Scientist: The target is a YbhB/YbcL family Raf kinase inhibitor-like protein from Pseudomonadota: MPNGSKVVAAAVRGDCGGGNQSPALAWTTPPAGTRSLAITLHDPDAPKAGGWWHWLAFDLPAPTRRLPRGAANGGLPPGSRQSANDYAQAGYDGPCPPAGKSHHYVLTIWALDVDRLDVHNLAPADLARQFDGHVLGKARLTALFGR

The starting design is a 74-residue minibinder: MEKEVSFEEMKELVKKAVESPRFHFLGIDADDDGEEYTAYLRDPDDEDEEEDPKQYRAVLTKEEAEEVLEIMER

In silico complex, binder last:
């Protein structure tokens, strides 16, 4: 459960008083055969069918092992792409749930068997579905955040 | 559910994750002045589809975070 740490505040969307910075991340060696990576931040608890997609980055080079804080704003490795999120902006827009119930924010890294996805102009959920045919493995972190 | 653990406990969890055949993900970030780091790791034995996964959090010094990252990148 998030405890109001600087990390949580830096990652929270600006209109909820946060810094709107994508979190710093690291991972273990991806599965053999991985040719690219994708990273998503998804709120399945949002009151929209299919939840709310906060961040969709993809075509990350397979050797990538970490990202610094704020990587969504110009810090992704060369060749990486970012889709429009459910705020209709490319990149990262952090958690800012309605007051009341806490939401689960699911951060997923996807190891994919292609070096580039052949996609363009897809809605966030449709883009995420395109990963499914290519997944060699995935790993997740979940944060619980509410206001 | 998230449990706060010590540096030594986080280090052992990361070693377990690295030795696992499964892919594992560490969240790690620093405050703006680089003095305090927070690391997050899903339990290496936990199943990916749990709604309320077992996760661990540790507040680390810069040197401790560097040690955890060195292990993670093995």
């Amino acid at each position: 459960m998030p405890n109001g740490s600087k990390v949580v505040a830096a990652a929270v969307r600006g209109d909820c008083g946060g810094g709107n910075q994508s979190p710093a991340l690291a991972w273990t060696t991806p599965p053999a055969g991985t040719r690219s990576l994708a990273i998503t931040l998804h709120d399945p608890d949002a009151p929209k069918a299919g939840g709310w997609w906060h961040w969709l980055a993809f075509d990350l080079p397979a050797p990538t092992r970490r990202l610094p804080r704020g990587a969504a704003n110009g810090g992704l490795p060369p060749g990486s792409r970012q889709s429009a999120n459910d705020y209709a902006q490319a990149g990262y827009d952090g958690p800012c749930p309605p007051a009341g119930k806490s939401h689960h924010y699911v951060l997923t890294i996807w190891a994919l068997d292609v070096d580039r996805l052949d996609v363009h102009n897809l809605a966030p959920a449709d883009l995420a579905r395109q990963f499914d045919g290519h997944v060699l493995g995935k790993a997740r972190l979940t944060a619980l955040f509410g206001r | 559910m998230e449990k706060e653990v010590s540096f030594e406990e986080m280090k052992e969890l990361v070693k377990k994750a690295v030795e696992s055949p499964r892919f594992h993900f560490l969240g790690i970030d620093a405050d703006d002045d680089g003095e305090e780091y927070t690391a997050y790791l899903r339990d290496p034995d936990d199943e990916d589809e749990e709604e309320d996964p077992k996760q661990y959090r540790a507040v680390l010094t810069k040197e401790e975070a560097e040690e955890v990252l060195e292990i993670m990148e093995r």

Where do they meet?

Colleague: The binder's second strand pairs with the target's strand around Ala24 and Ala26. Binder Phe23 and Phe25 lie on a hydrophobic surface that includes target Trp27, Ile109 and Ala139, with target Arg66 and Arg140 on the flanks. All structures and binding effects here are computed, not measured, and may be mistaken.

Scientist: Call the best design so far the template, beginning with this one. What happens in a binder mutant with R42K and E49D?

Colleague: The pair is predicted to be neutral, so the template stays. Binder Arg42 sits near the like charge of target Arg140, while lysine only grazes Arg140 and Leu141. Loop position 49 hardly reaches Arg140 with either acid. Both edits preserve charge.

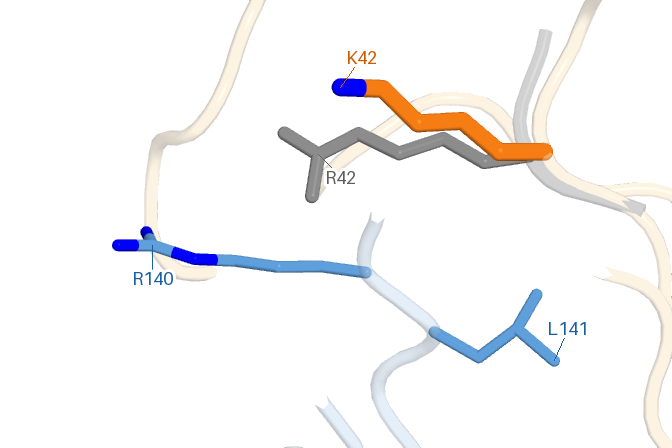
R42K beside target Arg140 and Leu141, with the old side chain gray, the new one orange and target residues blue. The close-ups each come from a single predicted structure, whose polar contacts are dashed; the text goes by what most predictions agree on, which may be fewer bonds.

Scientist: What about P53E, in a binder loop?

Colleague: The modelled interface improves, and this mutant becomes the template. Proline brushes target Thr142 and glutamate brushes His104, which explains little. Elsewhere, binder Asp29 gains packing on target Val8, and binder Tyr40 and Glu49 gain hydrogen bonds to target Lys6 and Arg140, respectively. Removing proline's rigid ring may let the binder settle differently.

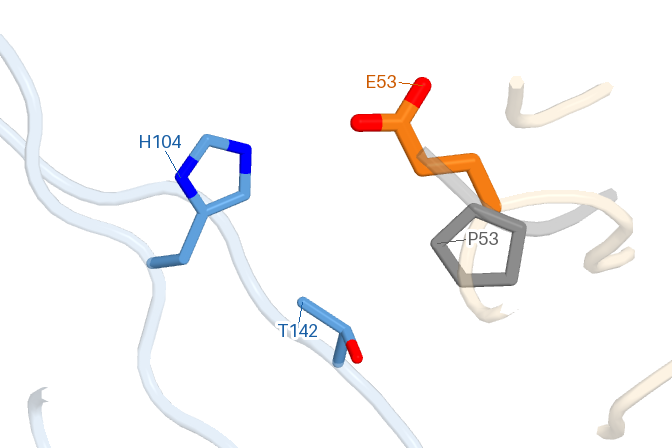
P53E with target His104 and Thr142.

Scientist: And R22A together with A30V?

Colleague: By the model, binding is about as likely as before, and neither is kept. Binder position 22 stays at the fringe of target Thr28. Valine at 30, like alanine, makes a backbone hydrogen bond with target Ala10 and rests against Arg69. Such a bond needs no particular side chain.

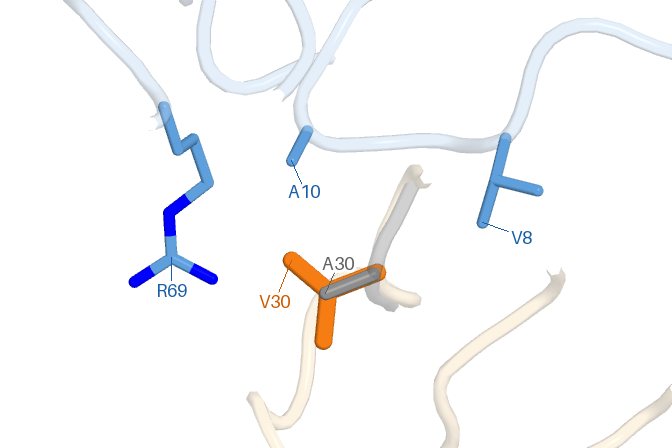
A30V with target Val8, Ala10 and Arg69.

Scientist: What do L69F and E73Q do in the second helix?

Colleague: The modelled interface holds level, so the template stands. Leucine touches target Arg66, and the larger phenylalanine also reaches Ala24, Leu25 and Ala26. Uncharged glutamine still lies against Arg66, but loses glutamate's salt bridge to it and a hydrogen bond with target Arg65. Gains and losses may cancel.

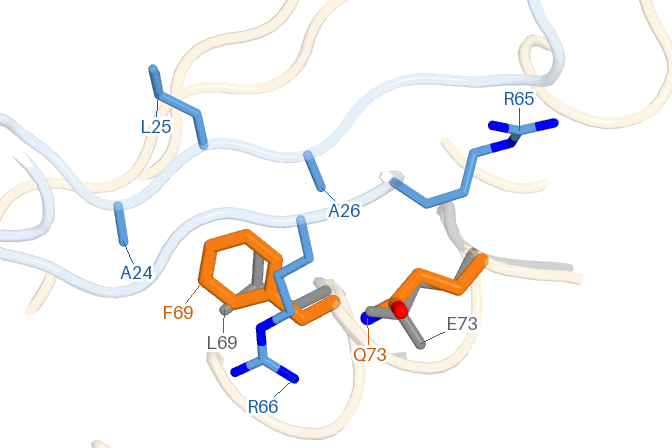
L69F and E73Q with target Ala24, Leu25, Ala26, Arg65 and Arg66.

Scientist: How does E19D with D32E fare?

Colleague: This mutant is more likely to bind, by the model, and both edits enter the template. Binder position 19 has no lasting target contact either way. Asp32 leans on target Ala9, whereas the longer Glu32 hydrogen-bonds to the backbone of target Gly19 and pairs its own backbone with Val8. That suggests position 32 matters more, though the edits aren't separated.

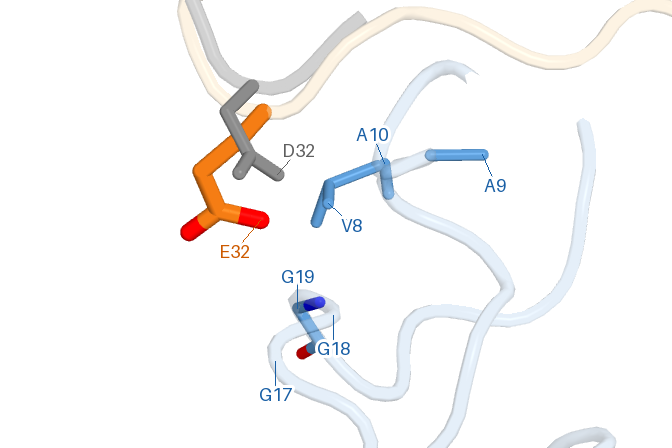
D32E with target Val8, Ala9, Ala10 and Gly17 to Gly19.

Scientist: What does E51Y do?

Colleague: It is predicted to be deleterious and is dropped. Both side chains only skim target Arg140, so the contacts don't explain it. Losing a negative charge near that arginine, or exposing an aromatic ring on a polar loop, might be responsible.

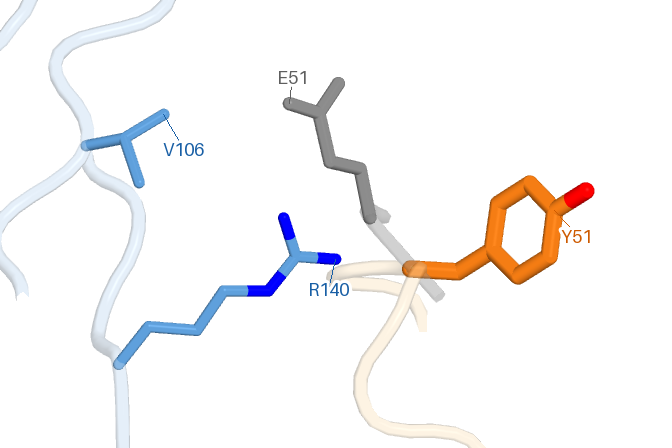
E51Y with target Val106 and Arg140.

Scientist: And F25I, on the binder's second strand?

Colleague: The modelled interface improves, and Ile25 joins the template. Isoleucine retains phenylalanine's packing against target Leu25, Trp27, Ile109, Ala139, Arg140 and Leu141, but no longer reaches Leu107 or Thr108. Beta-branched residues favor strands, and this smaller one may fit the hydrophobic surface more comfortably despite covering less of it.

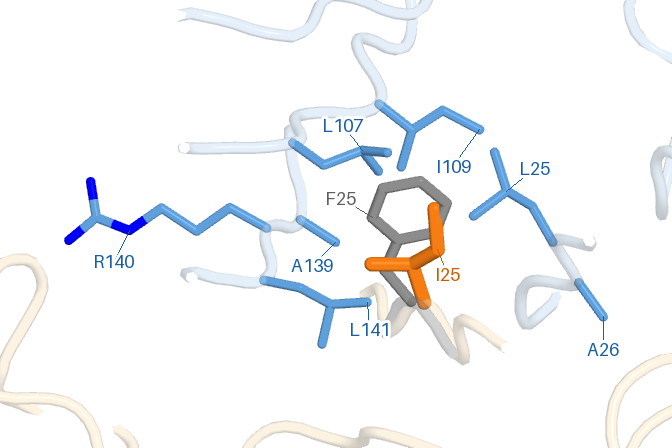
F25I with target Leu25, Leu107, Ile109, Ala139 and Leu141.

Scientist: What about reversing a charge with E50K?

Colleague: The prediction is neutral, and Glu50 stays. Its backbone hydrogen bond to target Arg140 disappears, leaving lysine scarcely in contact. That bond seems dispensable, and the loop tolerates a positive charge here.

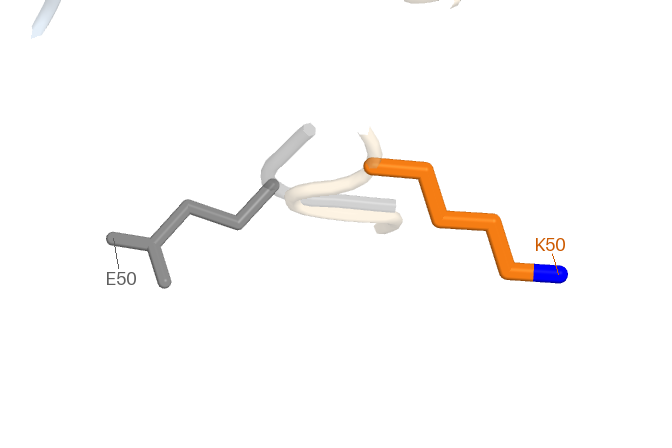
E50K, with the old binder laid onto the new pose and no target residue close enough to draw.

Scientist: Suppose L26I is combined with E53K?

Colleague: Predicted binding hardly moves, so neither carries forward. Binder Ile26 keeps leucine's backbone pairing with target Ala26 and adds packing against it. In the current template, binder Glu53 forms a salt bridge with target Arg140, while lysine finds no stable partner. Either that bridge is worth little or isoleucine offsets its loss.

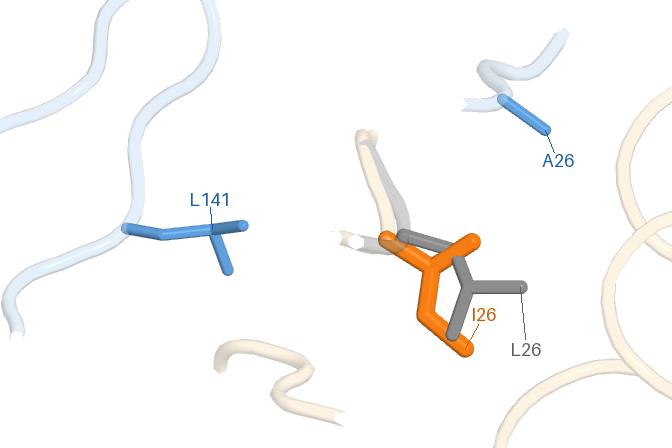
L26I with target Ala26 and Leu141.

Scientist: What comes of D29A?

Colleague: The model finds it neutral, and the template is unchanged. Aspartate rests on target Ala11 and hydrogen-bonds to its backbone, while alanine packs against Val8 instead. Binder Glu32 also loses its backbone bond with Val8. This edge of the interface seems to accept more than one arrangement.

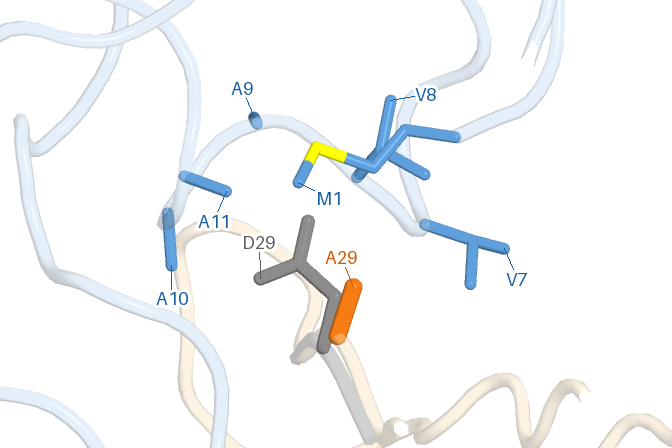
D29A with target Val7 to Ala11.

Scientist: And E32D with E53V?

Colleague: The mutant is neither more nor less likely to bind, by the model, and is set aside. Binder Asp32 gives up the backbone bond to target Val8, and Val53 loses the salt bridge to target Arg140. Neither contact looks essential, which cautions against crediting Glu32 alone for the earlier gain.

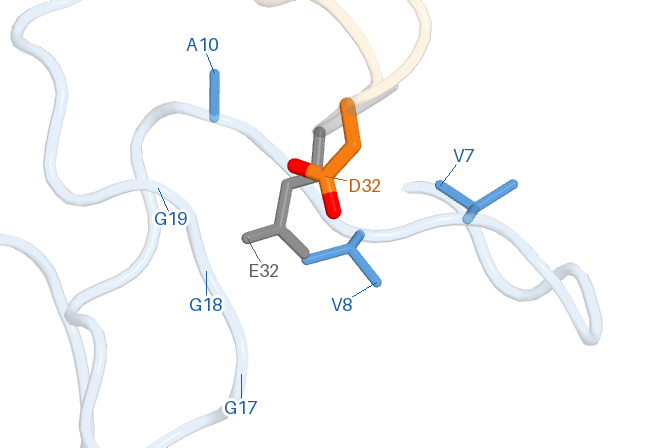
E32D with target Val7, Val8, Ala10 and Gly17 to Gly19.

Scientist: What happens with Q55E and E66F?

Colleague: The modelled interface deteriorates sharply, so both are discarded. Binder Gln55 packs against target Leu141 and Thr142 and hydrogen-bonds to the Thr142 backbone. Glutamate keeps the Thr142 contacts but leaves Leu141. Binder Glu66 forms a salt bridge with target Arg66, whereas phenylalanine makes no lasting contact. The pose shifts too, taking binder Ile25 off target Leu25 and Trp27. Either edit could be responsible.

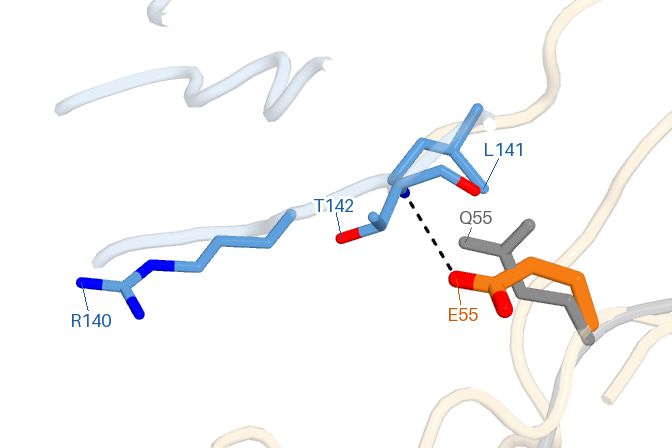
Q55E with target Arg140, Leu141 and Thr142.

Scientist: And Q55I by itself?

Colleague: It is predicted to be strongly deleterious, and Gln55 remains. Isoleucine touches target Leu141, but has no polar group for hydrogen bonding and loses Thr142 altogether. Binder Ile25 also parts from target Trp27, and binder Asp29 from target Ala11. Glutamine's uncharged amide and flexible stem may anchor this side by combining hydrogen bonding with packing, in a way neither replacement matches.

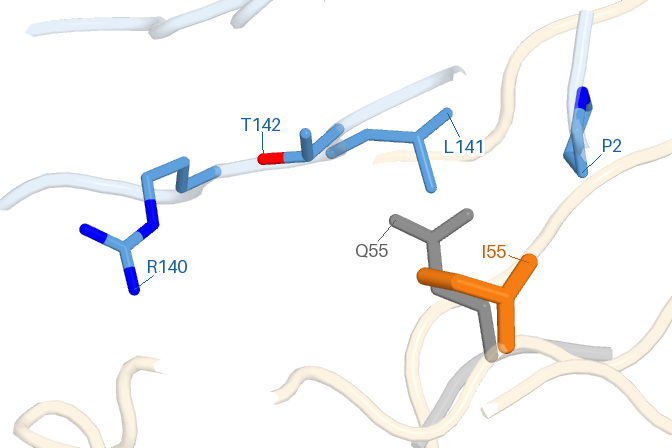
Q55I with target Pro2, Arg140, Leu141 and Thr142.

Scientist: What about A17S, in the first helix?

Colleague: The modelled interface is essentially unchanged, and alanine stays. Both small residues sit at the margin of target Thr28, and serine's hydroxyl picks up no bond to the target.

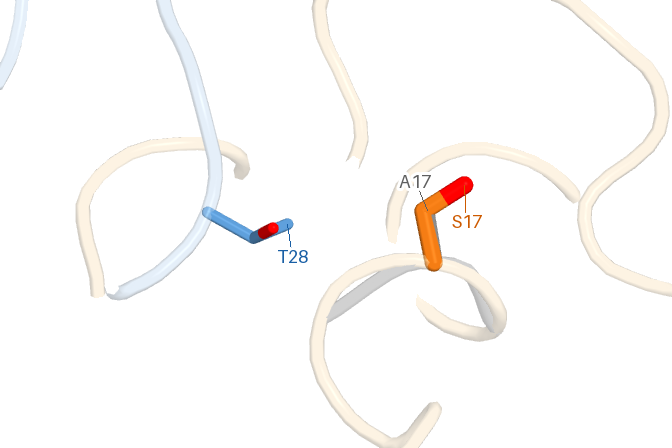
A17S with target Thr28.

Scientist: How about V18T with Y37R?

Colleague: Together they are predicted to be neutral and aren't adopted. Binder position 18 just brushes target Thr28 either way. Tyr37 scarcely meets target Arg69, and arginine puts a like charge near it. Solvent may soften that repulsion at the rim.

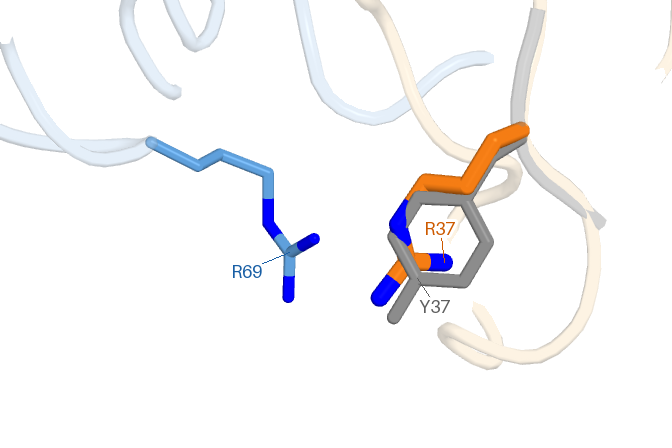
Y37R with target Arg69.

Scientist: What does E53Y give?

Colleague: No real change in predicted binding, so Glu53 stays. Tyrosine trades the salt bridge with target Arg140 for packing on Thr142. Mutants with lysine or valine here also hold level, albeit with companion edits. The benefit of P53E may therefore come more from removing proline than from adding an acid.

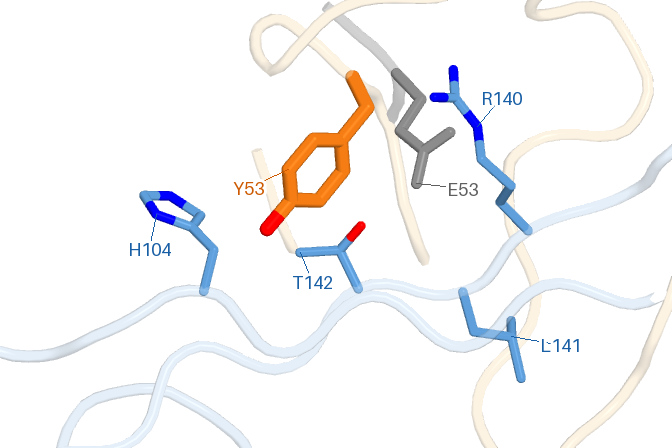
E53Y with target His104, Arg140, Leu141 and Thr142.

Scientist: And L26R?

Colleague: By the model, this mutant is far less likely to bind, and leucine is retained. Arginine keeps the backbone pairing with target Ala26 and packs against it, but binder Phe23 loses target Thr28 and Thr29, and binder Ala30 loses target Arg69. Since the mutant containing Ile26 holds level, a long, charged side chain probably suits this hydrophobic spot poorly and disturbs the neighboring contacts.

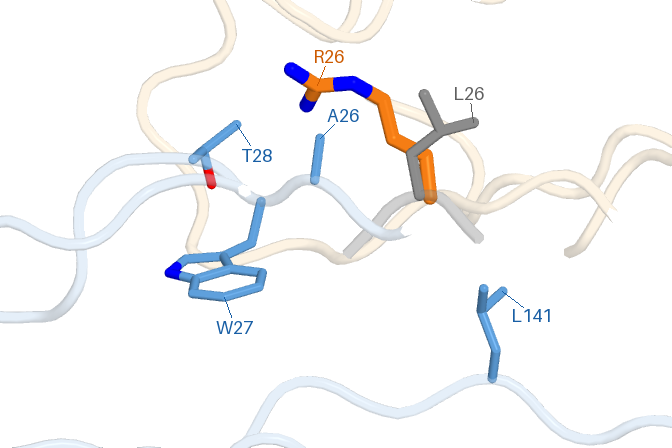
L26R with target Ala26, Trp27, Thr28 and Leu141.

Scientist: What about D31M with E70D?

Colleague: Their predicted effect is neutral, leaving the template as it is. Methionine extends aspartate's contact with target Val7 to Val8 and Ala9. Binder Asp70 forms a salt bridge with target Arg66, which Glu70 only grazes. Added contacts at the periphery don't necessarily bring a predicted gain.

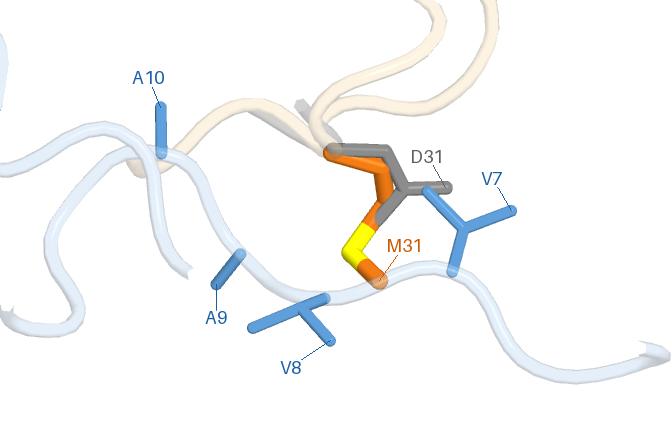
D31M with target Val7 to Ala10.

Scientist: Which design is best overall?

Colleague: The template carrying E19D, F25I, D32E and P53E: MEKEVSFEEMKELVKKAVDSPRFHILGIDADEDGEEYTAYLRDPDDEDEEEDEKQYRAVLTKEEAEEVLEIMER

It is far more likely to bind than the starting design, by the model, and its interface is predicted with confidence.

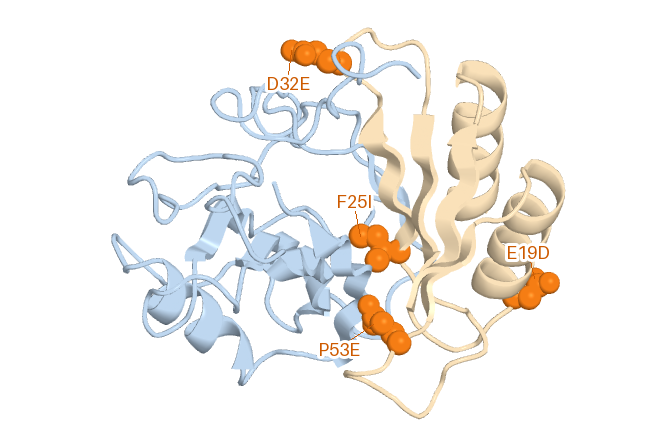
The final complex, with the target pale blue, the binder pale orange and side chains that differ from the start as orange spheres.

Scientist: So what does this target want from a binder?

Colleague: The predictions favor a strand that pairs with the target's backbone, here through binder His24, Leu26, Ile28 and Ala30, and lays hydrophobic side chains on the surface around target Trp27, Ile109 and Ala139. Binder Phe23 covers much of that surface, though no mutant tests it. Position 25 prefers isoleucine to phenylalanine, position 26 suits an aliphatic residue, and position 55 favors glutamine against target Leu141 and Thr142.

On the flanks, binder Glu66 and Glu73 pair with target Arg66, and Glu32 meets target Val8, though their individual worth is unresolved. Position 53 appears to accept varied replacements for proline. The predictions argue against arginine at 26, isoleucine at 55, tyrosine at 51, and Q55E combined with E66F. They favor a well-fitted central strand with Gln55 preserved, and show little reward for extra contacts at the rim.